The target is a tyrosine-type recombinase/integrase from Enterobacterales, possibly a single domain of it.

Target sequence: MGNAMVALKTAGEVKAVSAELAKNKKTNLFRCLWAMQFESALRFGDAVKLTWVQFAEGKTHLSIKQEKTGKLHKVAITPAMRFIVQARREEAADRPCFGEYIFSLSDLRSKGQPVSHNAVLTEYGKCGRRAGFQDVGSHTPRKS

Starting antibody Fv, numbered sequentially along each chain: VH: QVQLVESGGGVVQPGGSLRLSCAASGFTLSKNNMHWVRQVPGKGLEWVAIITRKENKKYYADSVQGRFTISRDNSKKTLFLRMNSLRAEDTAVYYCAKRDRKIYFIDYWGQGTLVTVSS VL: DIQMTQSPSTLSASVGDRVTITCRASQGIGSNLAWYQQKPGKAPKLLIYKASSLQSGVPSRFSGSGSGTEFTLTITSLQPEDFATYYCQQNQLLPTFGQGTKVEIK

Structure prediction before any mutation:
Amino acid sequence: MGNAMVALKTAGEVKAVSAELAKNKKTNLFRCLWAMQFESALRFGDAVKLTWVQFAEGKTHLSIKQEKTGKLHKVAITPAMRFIVQARREEAADRPCFGEYIFSLSDLRSKGQPVSHNAVLTEYGKCGRRAGFQDVGSHTPRKS
Amino acid sequence: QVQLVESGGGVVQPGGSLRLSCAASGFTLSKNNMHWVRQVPGKGLEWVAIITRKENKKYYADSVQGRFTISRDNSKKTLFLRMNSLRAEDTAVYYCAKRDRKIYFIDYWGQGTLVTVSS
Amino acid sequence: DIQMTQSPSTLSASVGDRVTITCRASQGIGSNLAWYQQKPGKAPKLLIYKASSLQSGVPSRFSGSGSGTEFTLTITSLQPEDFATYYCQQNQLLPTFGQGTKVEIK
Repeated sequence: MGNAMVALKTAGEVKAVSAELAKNKKTNLFRCLWAMQFESALRFGDAVKLTWVQFAEGKTHLSIKQEKTGKLHKVAITPAMRFIVQARREEAADRPCFGEYIFSLSDLRSKGQPVSHNAVLTEYGKCGRRAGFQDVGSHTPRKS
Repeated sequence: QVQLVESGGGVVQPGGSLRLSCAASGFTLSKNNMHWVRQVPGKGLEWVAIITRKENKKYYADSVQGRFTISRDNSKKTLFLRMNSLRAEDTAVYYCAKRDRKIYFIDYWGQGTLVTVSS
Repeated sequence: DIQMTQSPSTLSASVGDRVTITCRASQGIGSNLAWYQQKPGKAPKLLIYKASSLQSGVPSRFSGSGSGTEFTLTITSLQPEDFATYYCQQNQLLPTFGQGTKVEIK
């Protein structure tokens, strides 16, 4: 199921899915991850592993070690990305700890691990269909 | 002015039970994560439990998991720690503590209440 | 769990001295560190949060620095009321405290 993707063509289409993701009353994680993937152009696997330390005050760039090549990939930190991280930090304030990863659901059983690919696929797919799009998957927000 | 006042400490035998109370004033109890932290006399601090403002989720240190229960009554502005199956190593001063939402750390502590578990 | 190790365990100093206390985390915690002061028979008091931010009402002679795994609390020109025990605490994962550093009169 992880490759049933539809490329969304416009900022309006990306915003429509984001609006559906924003309806989640339990967590802003999925909306924020969607927005981060779009803003940063990072692959899901890299975006989901972003850490609080990478966005420490004063940092201007992310240094991402690409798993496939081992090479460092630098991504400029934009104000929009900082806004997304701040929204996640405000939700994390309700947790006993921040954990290592920005995109964690904070379940102690998960030990603060990043949200699972399956959980993201499920939520993106559901909210994509509500917005009128079939087969929205974890890689969809990376490309317009 | 934020104030936290613990009560309910005392002497109890091993295996016994005790409920600690923490009266809170000067802030909205329901809008804040609340902690219990303990300190064996003459020793360091040990985190015990948290109850979150959102959904009242409860988390415990491994040393007390399954024996202690954190709870609160927002209408009475009171935080509780029910301690069951008490052991000698639970002997400590127990502090009620408030976590500040903006700084993400405990910013106010109560004066503490002493629990002594002795045979 | 993240172990927090403070050094020294005890520090003798005189009024007016510059005092430095070190806290080491067993793994990276970014800036998710606080410093607390505790006097005998009293509750801890927050001094520094987020490694370097001064809590309201705390004198400017207190400062914090560091990130990652190495952190310091500095008191410039120690005052009589500063003789106390100091604890670091991380909240990157479930909260843990350092074992404490007692600052006492030389």

All structures and binding outcomes here are computational predictions, and none has been measured.

## Mutant 1: heavy-chain 104

Changing heavy-chain tyrosine 104 to arginine, in CDR-H3, is expected to help. The tyrosine lies against the target's Arg89, Ala93 and Phe98, while the arginine keeps only Ala93 and Phe98. Those contacts do not explain the gain. This mutant becomes the template, the design on which further mutations are made.

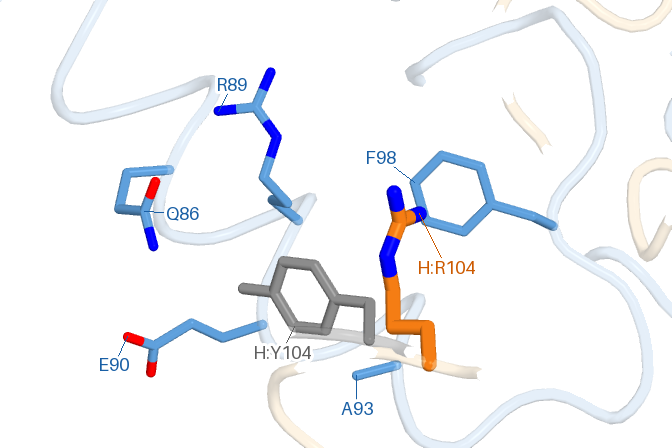
Heavy-chain tyrosine 104 (old side chain, gray) to arginine (new, orange), with target Arg89, Ala93 and Phe98 in blue. Each close-up shows one of several predicted models, with close polar atoms joined by dashes; the text follows the consensus of the predictions, so the two can differ.

## Mutant 2: heavy-chain 52

With heavy-chain threonine 52 changed to arginine, predicted affinity falls sharply. This CDR-H2 threonine only grazes the target's Asp94. An arginine might seem a natural partner for that acid, but the mutant yields no reliable model of the complex. Perhaps the longer side chain has no room.

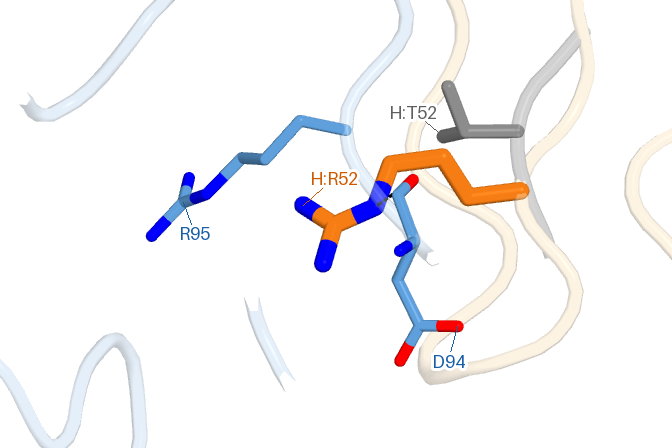
Heavy-chain threonine 52 to arginine, with target Asp94 and Arg95.

## Mutant 3: heavy-chain 99

Mutating heavy-chain arginine 99 to asparagine is predicted to destabilize the complex severely. From CDR-H3, the arginine hydrogen-bonds to the target backbone at Ala93 and Arg95, where a helix gives way to a loop. Asparagine is probably too short to do the same, though the mutant cannot be placed with confidence.

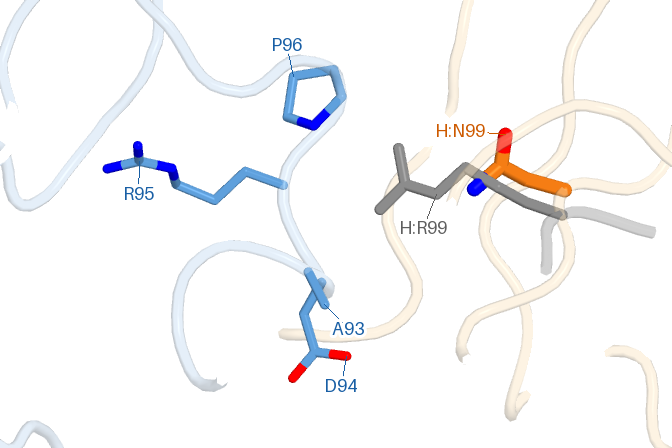
Heavy-chain arginine 99 to asparagine, with target Ala93 through Pro96.

## Mutant 4: heavy-chain 104, light-chain 92 and 93

Here heavy-chain arginine 104 goes to leucine, light-chain glutamine 92 to tyrosine and light-chain leucine 93 to methionine. The modelled interaction gets stronger.

Leu104 covers the same target residues, Ala93 and Phe98, a nonpolar patch that should suit it. In CDR-L3, Tyr92 keeps the glutamine's contacts with target Gly99 and Glu100, adds a backbone-to-backbone hydrogen bond with Phe98, and reaches Gly112, hydrogen-bonding to its backbone. Light-chain Met93 gives up the leucine's contact with target Lys111 and just brushes Cys97. No single mutation can take the credit, and all three enter the template.

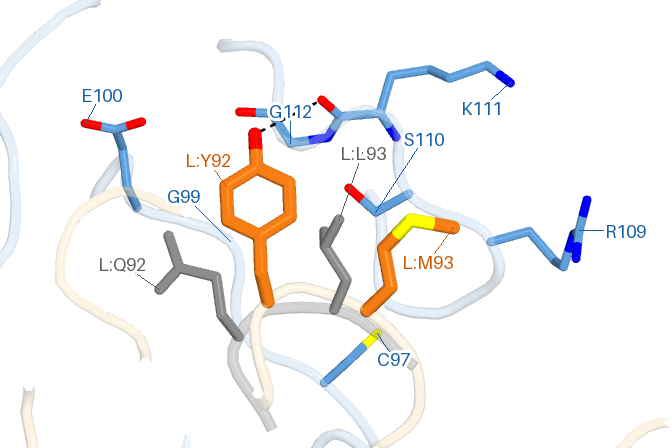
Light-chain glutamine 92 to tyrosine and leucine 93 to methionine, with target Cys97, Gly99, Glu100, Lys111 and Gly112.

## Mutant 5: heavy-chain 53

Swapping heavy-chain arginine 53 for lysine leaves predicted affinity essentially unchanged. Both rest against the target's Asp94 and form a salt bridge with it, suggesting that either positive side chain serves in this part of CDR-H2. The template keeps arginine.

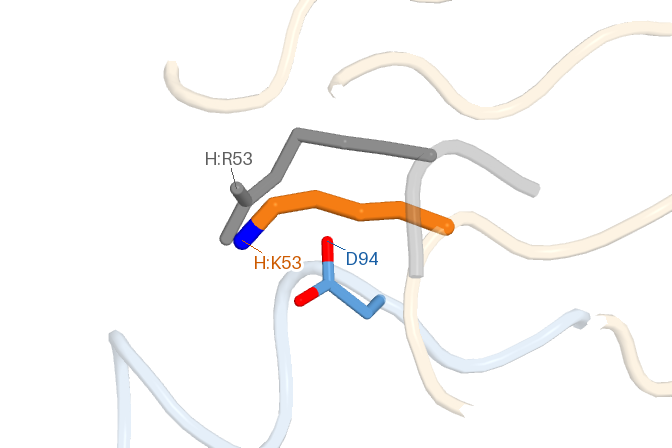
Heavy-chain arginine 53 to lysine, with target Asp94.

## Mutant 6: heavy-chain 104, light-chain 30 and 92

This mutant combines heavy-chain leucine 104 to aspartate, light-chain glycine 30 to tyrosine and light-chain tyrosine 92 to phenylalanine. Together they are expected to hurt badly.

No dependable bound structure emerges, and each mutation is a suspect. Aspartate brings a charge to the target's nonpolar Ala93 and Phe98, tyrosine adds bulk near target Glu100, and phenylalanine lacks the hydroxyl that light-chain Tyr92 can use for hydrogen bonding.

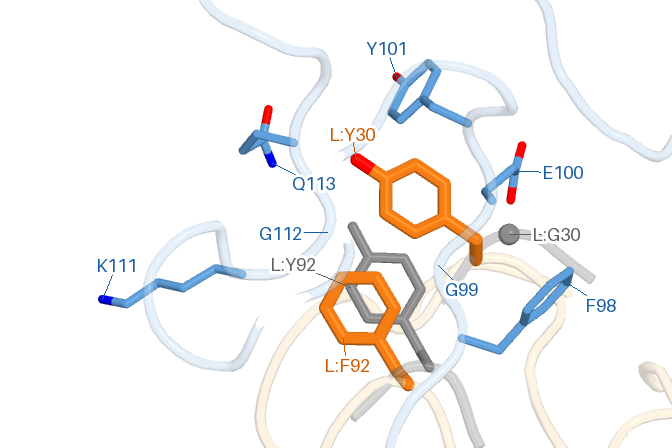
Light-chain tyrosine 92 to phenylalanine and glycine 30 to tyrosine, with target Phe98 through Tyr101 and Gly112.

## Mutant 7: light-chain 30

The modelled interaction gets much weaker when light-chain glycine 30 becomes lysine. The glycine, in CDR-L1, sits at the very edge of contact with target Glu100. Despite its complementary charge, lysine gives no trustworthy binding arrangement. This spot may not accept a large side chain.

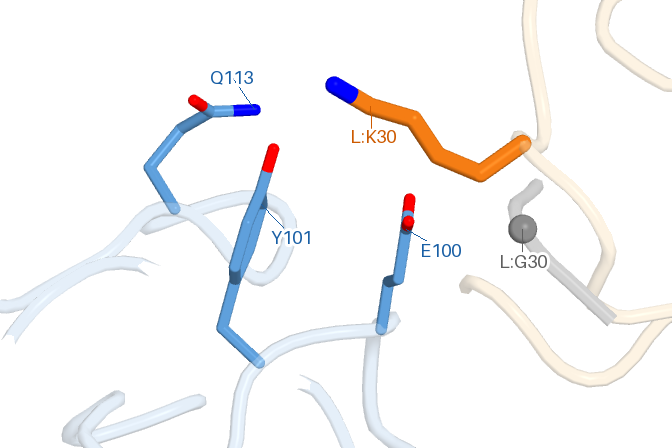
Light-chain glycine 30 to lysine, with target Glu100, Tyr101 and Gln113.

## Mutant 8: light-chain 94

Replacing light-chain leucine 94 with phenylalanine lowers predicted affinity. The leucine nestles against the target's Pro96 and Leu108, whereas the ring touches only Leu108. Nearby, light-chain Tyr92 loses its backbone hydrogen bond to target Phe98. Both side chains are hydrophobic, so shape is the likely difference.

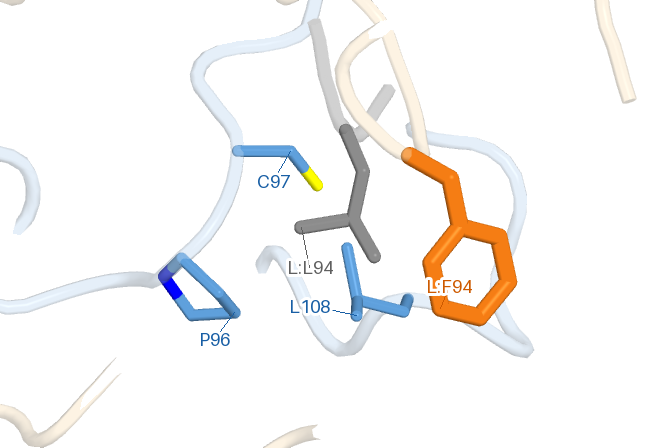
Light-chain leucine 94 to phenylalanine, with target Pro96, Cys97 and Leu108.

## Mutant 9: light-chain 92

Light-chain tyrosine 92 to arginine makes little difference to the modelled interaction. The arginine stays against target Gly99 but loses the tyrosine's backbone hydrogen bonds to Phe98 and Gly99, along with its contacts to Glu100 and Gly112. A new hydrogen bond to the target's Lys111 backbone may compensate. Tyrosine stays in the template.

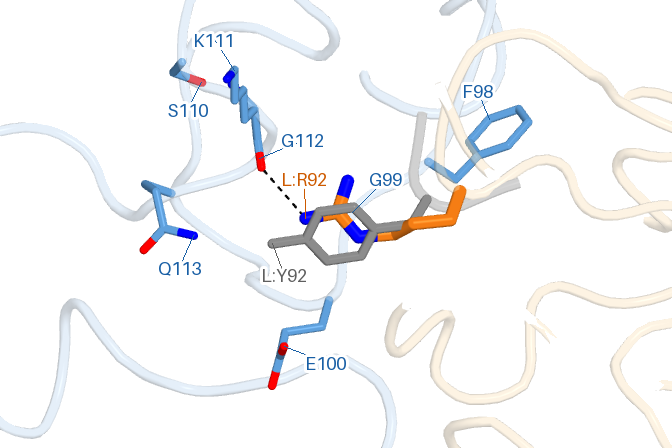
Light-chain tyrosine 92 to arginine, with target Phe98, Gly99, Glu100, Lys111 and Gly112.

## Mutant 10: heavy-chain 54, light-chain 31 and 32

Heavy-chain lysine 54 to arginine, light-chain serine 31 to aspartate and light-chain asparagine 32 to arginine are together predicted to destabilize the complex greatly.

Heavy-chain position 54 still touches target Asp94. In CDR-L1, Asp31 presses a charged group against the target's nonpolar Val53, and Arg32 trades a hydrogen bond to the target's Gly99 backbone for contact with Phe98. Heavy-chain Arg101 also loses its salt bridge to target Glu90. The blame cannot be pinned on one mutation.

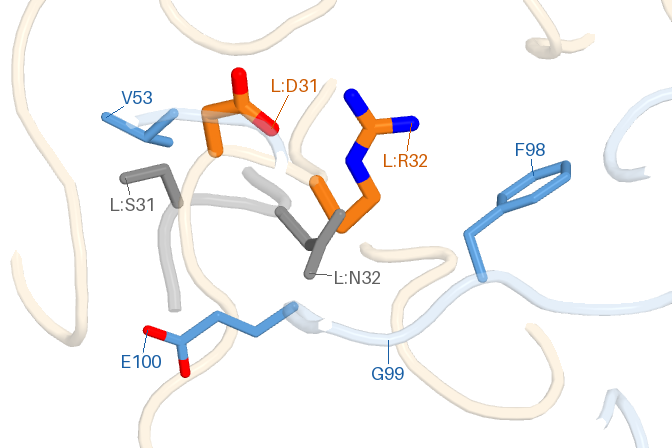
Light-chain asparagine 32 to arginine and serine 31 to aspartate, with target Val53, Phe98, Gly99 and Glu100.

## Mutant 11: light-chain 31

Predicted affinity rises with light-chain serine 31 changed to isoleucine. Serine hardly reaches Val53, on a target helix, but isoleucine sits against it. Pairing these nonpolar side chains plausibly buries more hydrophobic surface, enough to outweigh a lost contact between light-chain Tyr92 and target Gly112. This mutant is the new template.

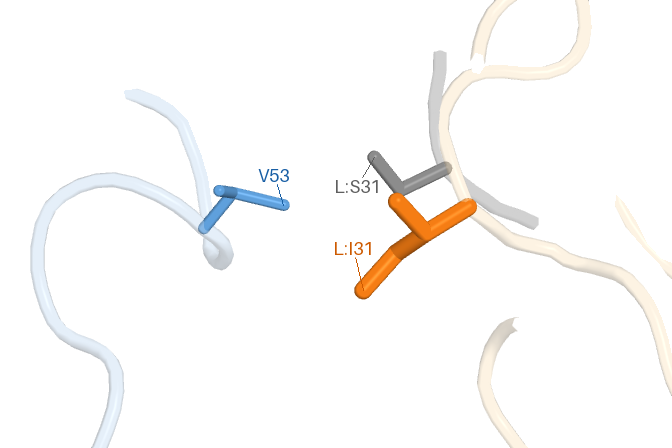
Light-chain serine 31 to isoleucine, with target Val53.

## Mutant 12: light-chain 32

Changing light-chain asparagine 32 to histidine is expected to hurt. Histidine keeps the hydrogen bond to the target's Gly99 backbone and even adds contact with Phe98, so the local contacts do not explain the result. Across the interface, heavy-chain Asn33 shifts its hydrogen bond from target Asp94's side chain to its backbone.

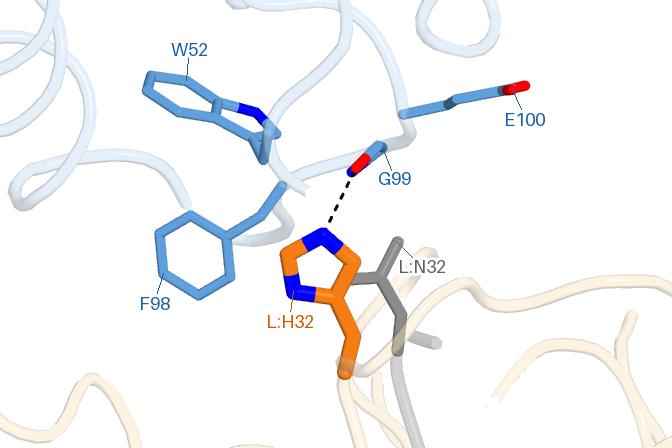
Light-chain asparagine 32 to histidine, with target Trp52, Phe98, Gly99 and Glu100.

## Mutant 13: light-chain 92

Returning light-chain tyrosine 92 to glutamine weakens the modelled interaction. The backbone hydrogen bonds to target Phe98 and Gly99 survive, but contact with Glu100 goes, as does the salt bridge from heavy-chain Arg101 to target Glu90. Tyrosine may therefore have contributed to mutant 4's gain. Its ring is not the only option, since arginine performs about as well in an earlier template.

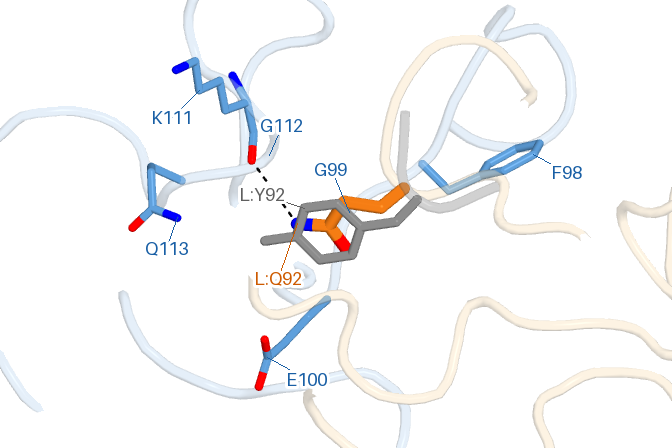
Light-chain tyrosine 92 to glutamine, with target Phe98, Gly99, Glu100 and Gly112.

## Mutant 14: heavy-chain 101

Heavy-chain arginine 101 to isoleucine brings a steep fall in predicted affinity. This CDR-H3 arginine forms salt bridges with the target's Glu90 and Asp94, hydrogen-bonds to the Glu90 backbone and lies along Ala93. Isoleucine retains only a faint touch on Ala93. This acidic helix face appears to need a long, positively charged partner.

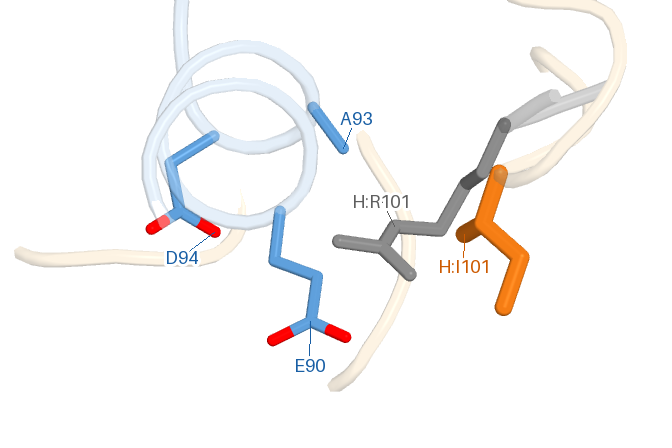
Heavy-chain arginine 101 to isoleucine, with target Glu90, Ala93 and Asp94.

## Mutant 15: heavy-chain 99

When heavy-chain arginine 99 becomes lysine, the modelled interaction gets far weaker. Lysine keeps the hydrogen bond to the target's Arg95 backbone but loses the one to Ala93 and the contact with Phe98. The salt bridge between heavy-chain Arg101 and target Glu90 also disappears. Taken with the asparagine mutant, this suggests that arginine's broad, flat guanidinium group supplies something charge or polarity alone cannot.

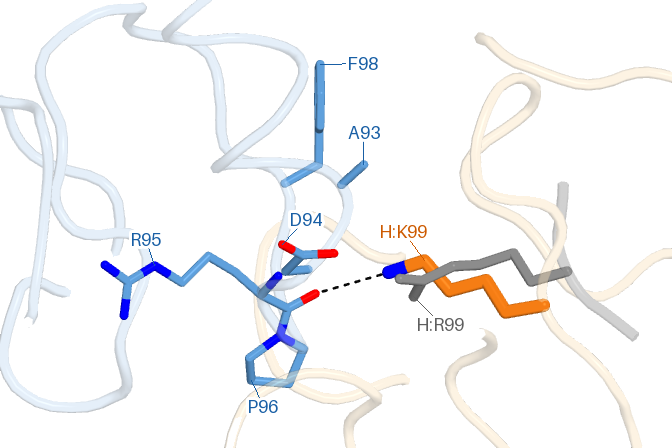
Heavy-chain arginine 99 to lysine, with target Ala93, Arg95 and Phe98.

## Mutant 16: heavy-chain 104

Trimming heavy-chain leucine 104 to glycine is predicted to destabilize the complex substantially. Contact with the target's Ala93 and Phe98 almost vanishes, and heavy-chain Arg99 loses touch with target Phe98 too. Tyrosine, arginine and leucine all cover this patch, whereas glycine probably leaves a gap and may loosen CDR-H3.

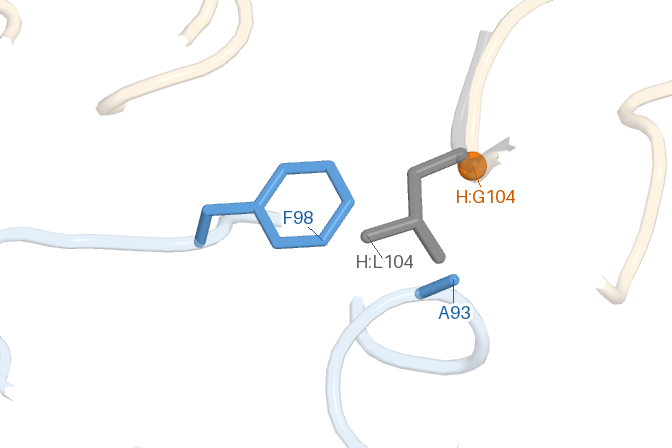
Heavy-chain leucine 104 to glycine, with the old binder overlaid on the new pose beside target Ala93 and Phe98.

## Mutant 17: light-chain 30

Mutating light-chain glycine 30 to serine is expected to help. Serine makes real contact with the target's Glu100, and light-chain Tyr92 gains a hydrogen bond to the same glutamate. A small polar side chain seems to fit where lysine does not. The template takes the serine.

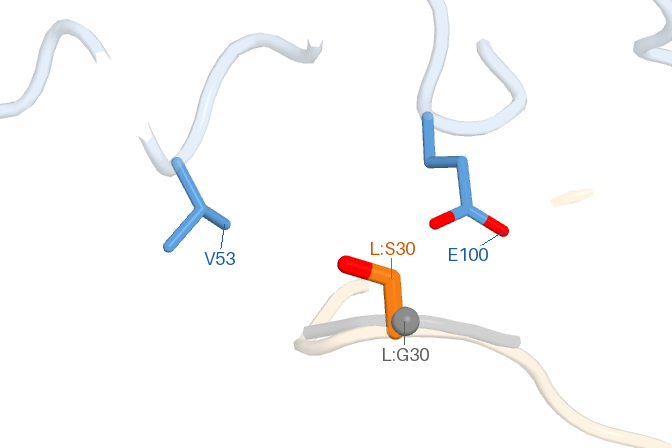
Light-chain glycine 30 to serine, with target Val53 and Glu100.

## The resulting design

Mutant 17 is the best design overall, with a confidently modelled interface and much higher predicted affinity than the start. It carries heavy-chain Leu104 and light-chain Ser30, Ile31, Tyr92 and Met93.

Final sequence: VH: QVQLVESGGGVVQPGGSLRLSCAASGFTLSKNNMHWVRQVPGKGLEWVAIITRKENKKYYADSVQGRFTISRDNSKKTLFLRMNSLRAEDTAVYYCAKRDRKILFIDYWGQGTLVTVSS VL: DIQMTQSPSTLSASVGDRVTITCRASQGISINLAWYQQKPGKAPKLLIYKASSLQSGVPSRFSGSGSGTEFTLTITSLQPEDFATYYCQQNYMLPTFGQGTKVEIK

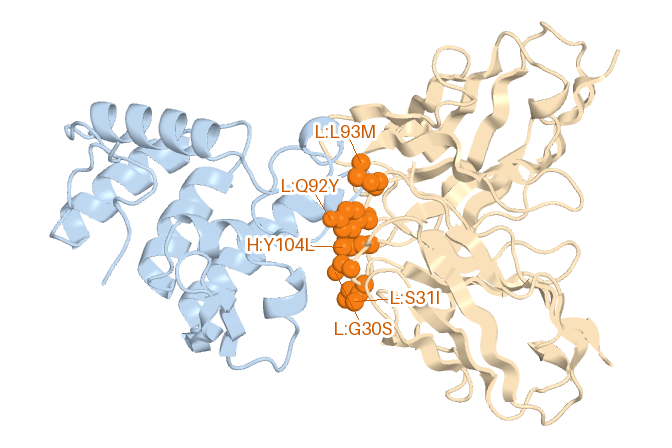
The final complex, with the target pale blue, the binder pale orange and side chains that differ from the start as orange spheres.

## What this target wants

On the heavy chain, the predictions favor positive charge facing the target's Glu90 and Asp94, supplied by Arg101 and by arginine or lysine at 53. Position 99 prefers arginine specifically, bonded to the target backbone at Ala93 and Arg95. Position 104 needs enough side chain to cover target Ala93 and Phe98, as leucine does.

On the light chain, they favor a small polar residue at 30 beside target Glu100, a hydrophobic one at 31 against Val53, and asparagine at 32 bonded to the Gly99 backbone. Light-chain Asn91 and Tyr92 pair with the target loop's backbone at Phe98 and Gly99, though arginine is tolerated at 92. Light-chain Leu94 joins the untested heavy-chain Ile50 and Tyr59 around the target's nonpolar Pro96 and Leu108.

The predictions argue against removing heavy-chain Arg99 or Arg101, emptying heavy-chain position 104, or putting histidine at light-chain 32 or phenylalanine at light-chain 94. A nearby acid is also not reason enough to add a long basic side chain: arginine at heavy-chain 52 and lysine at light-chain 30 are both expected to hurt badly.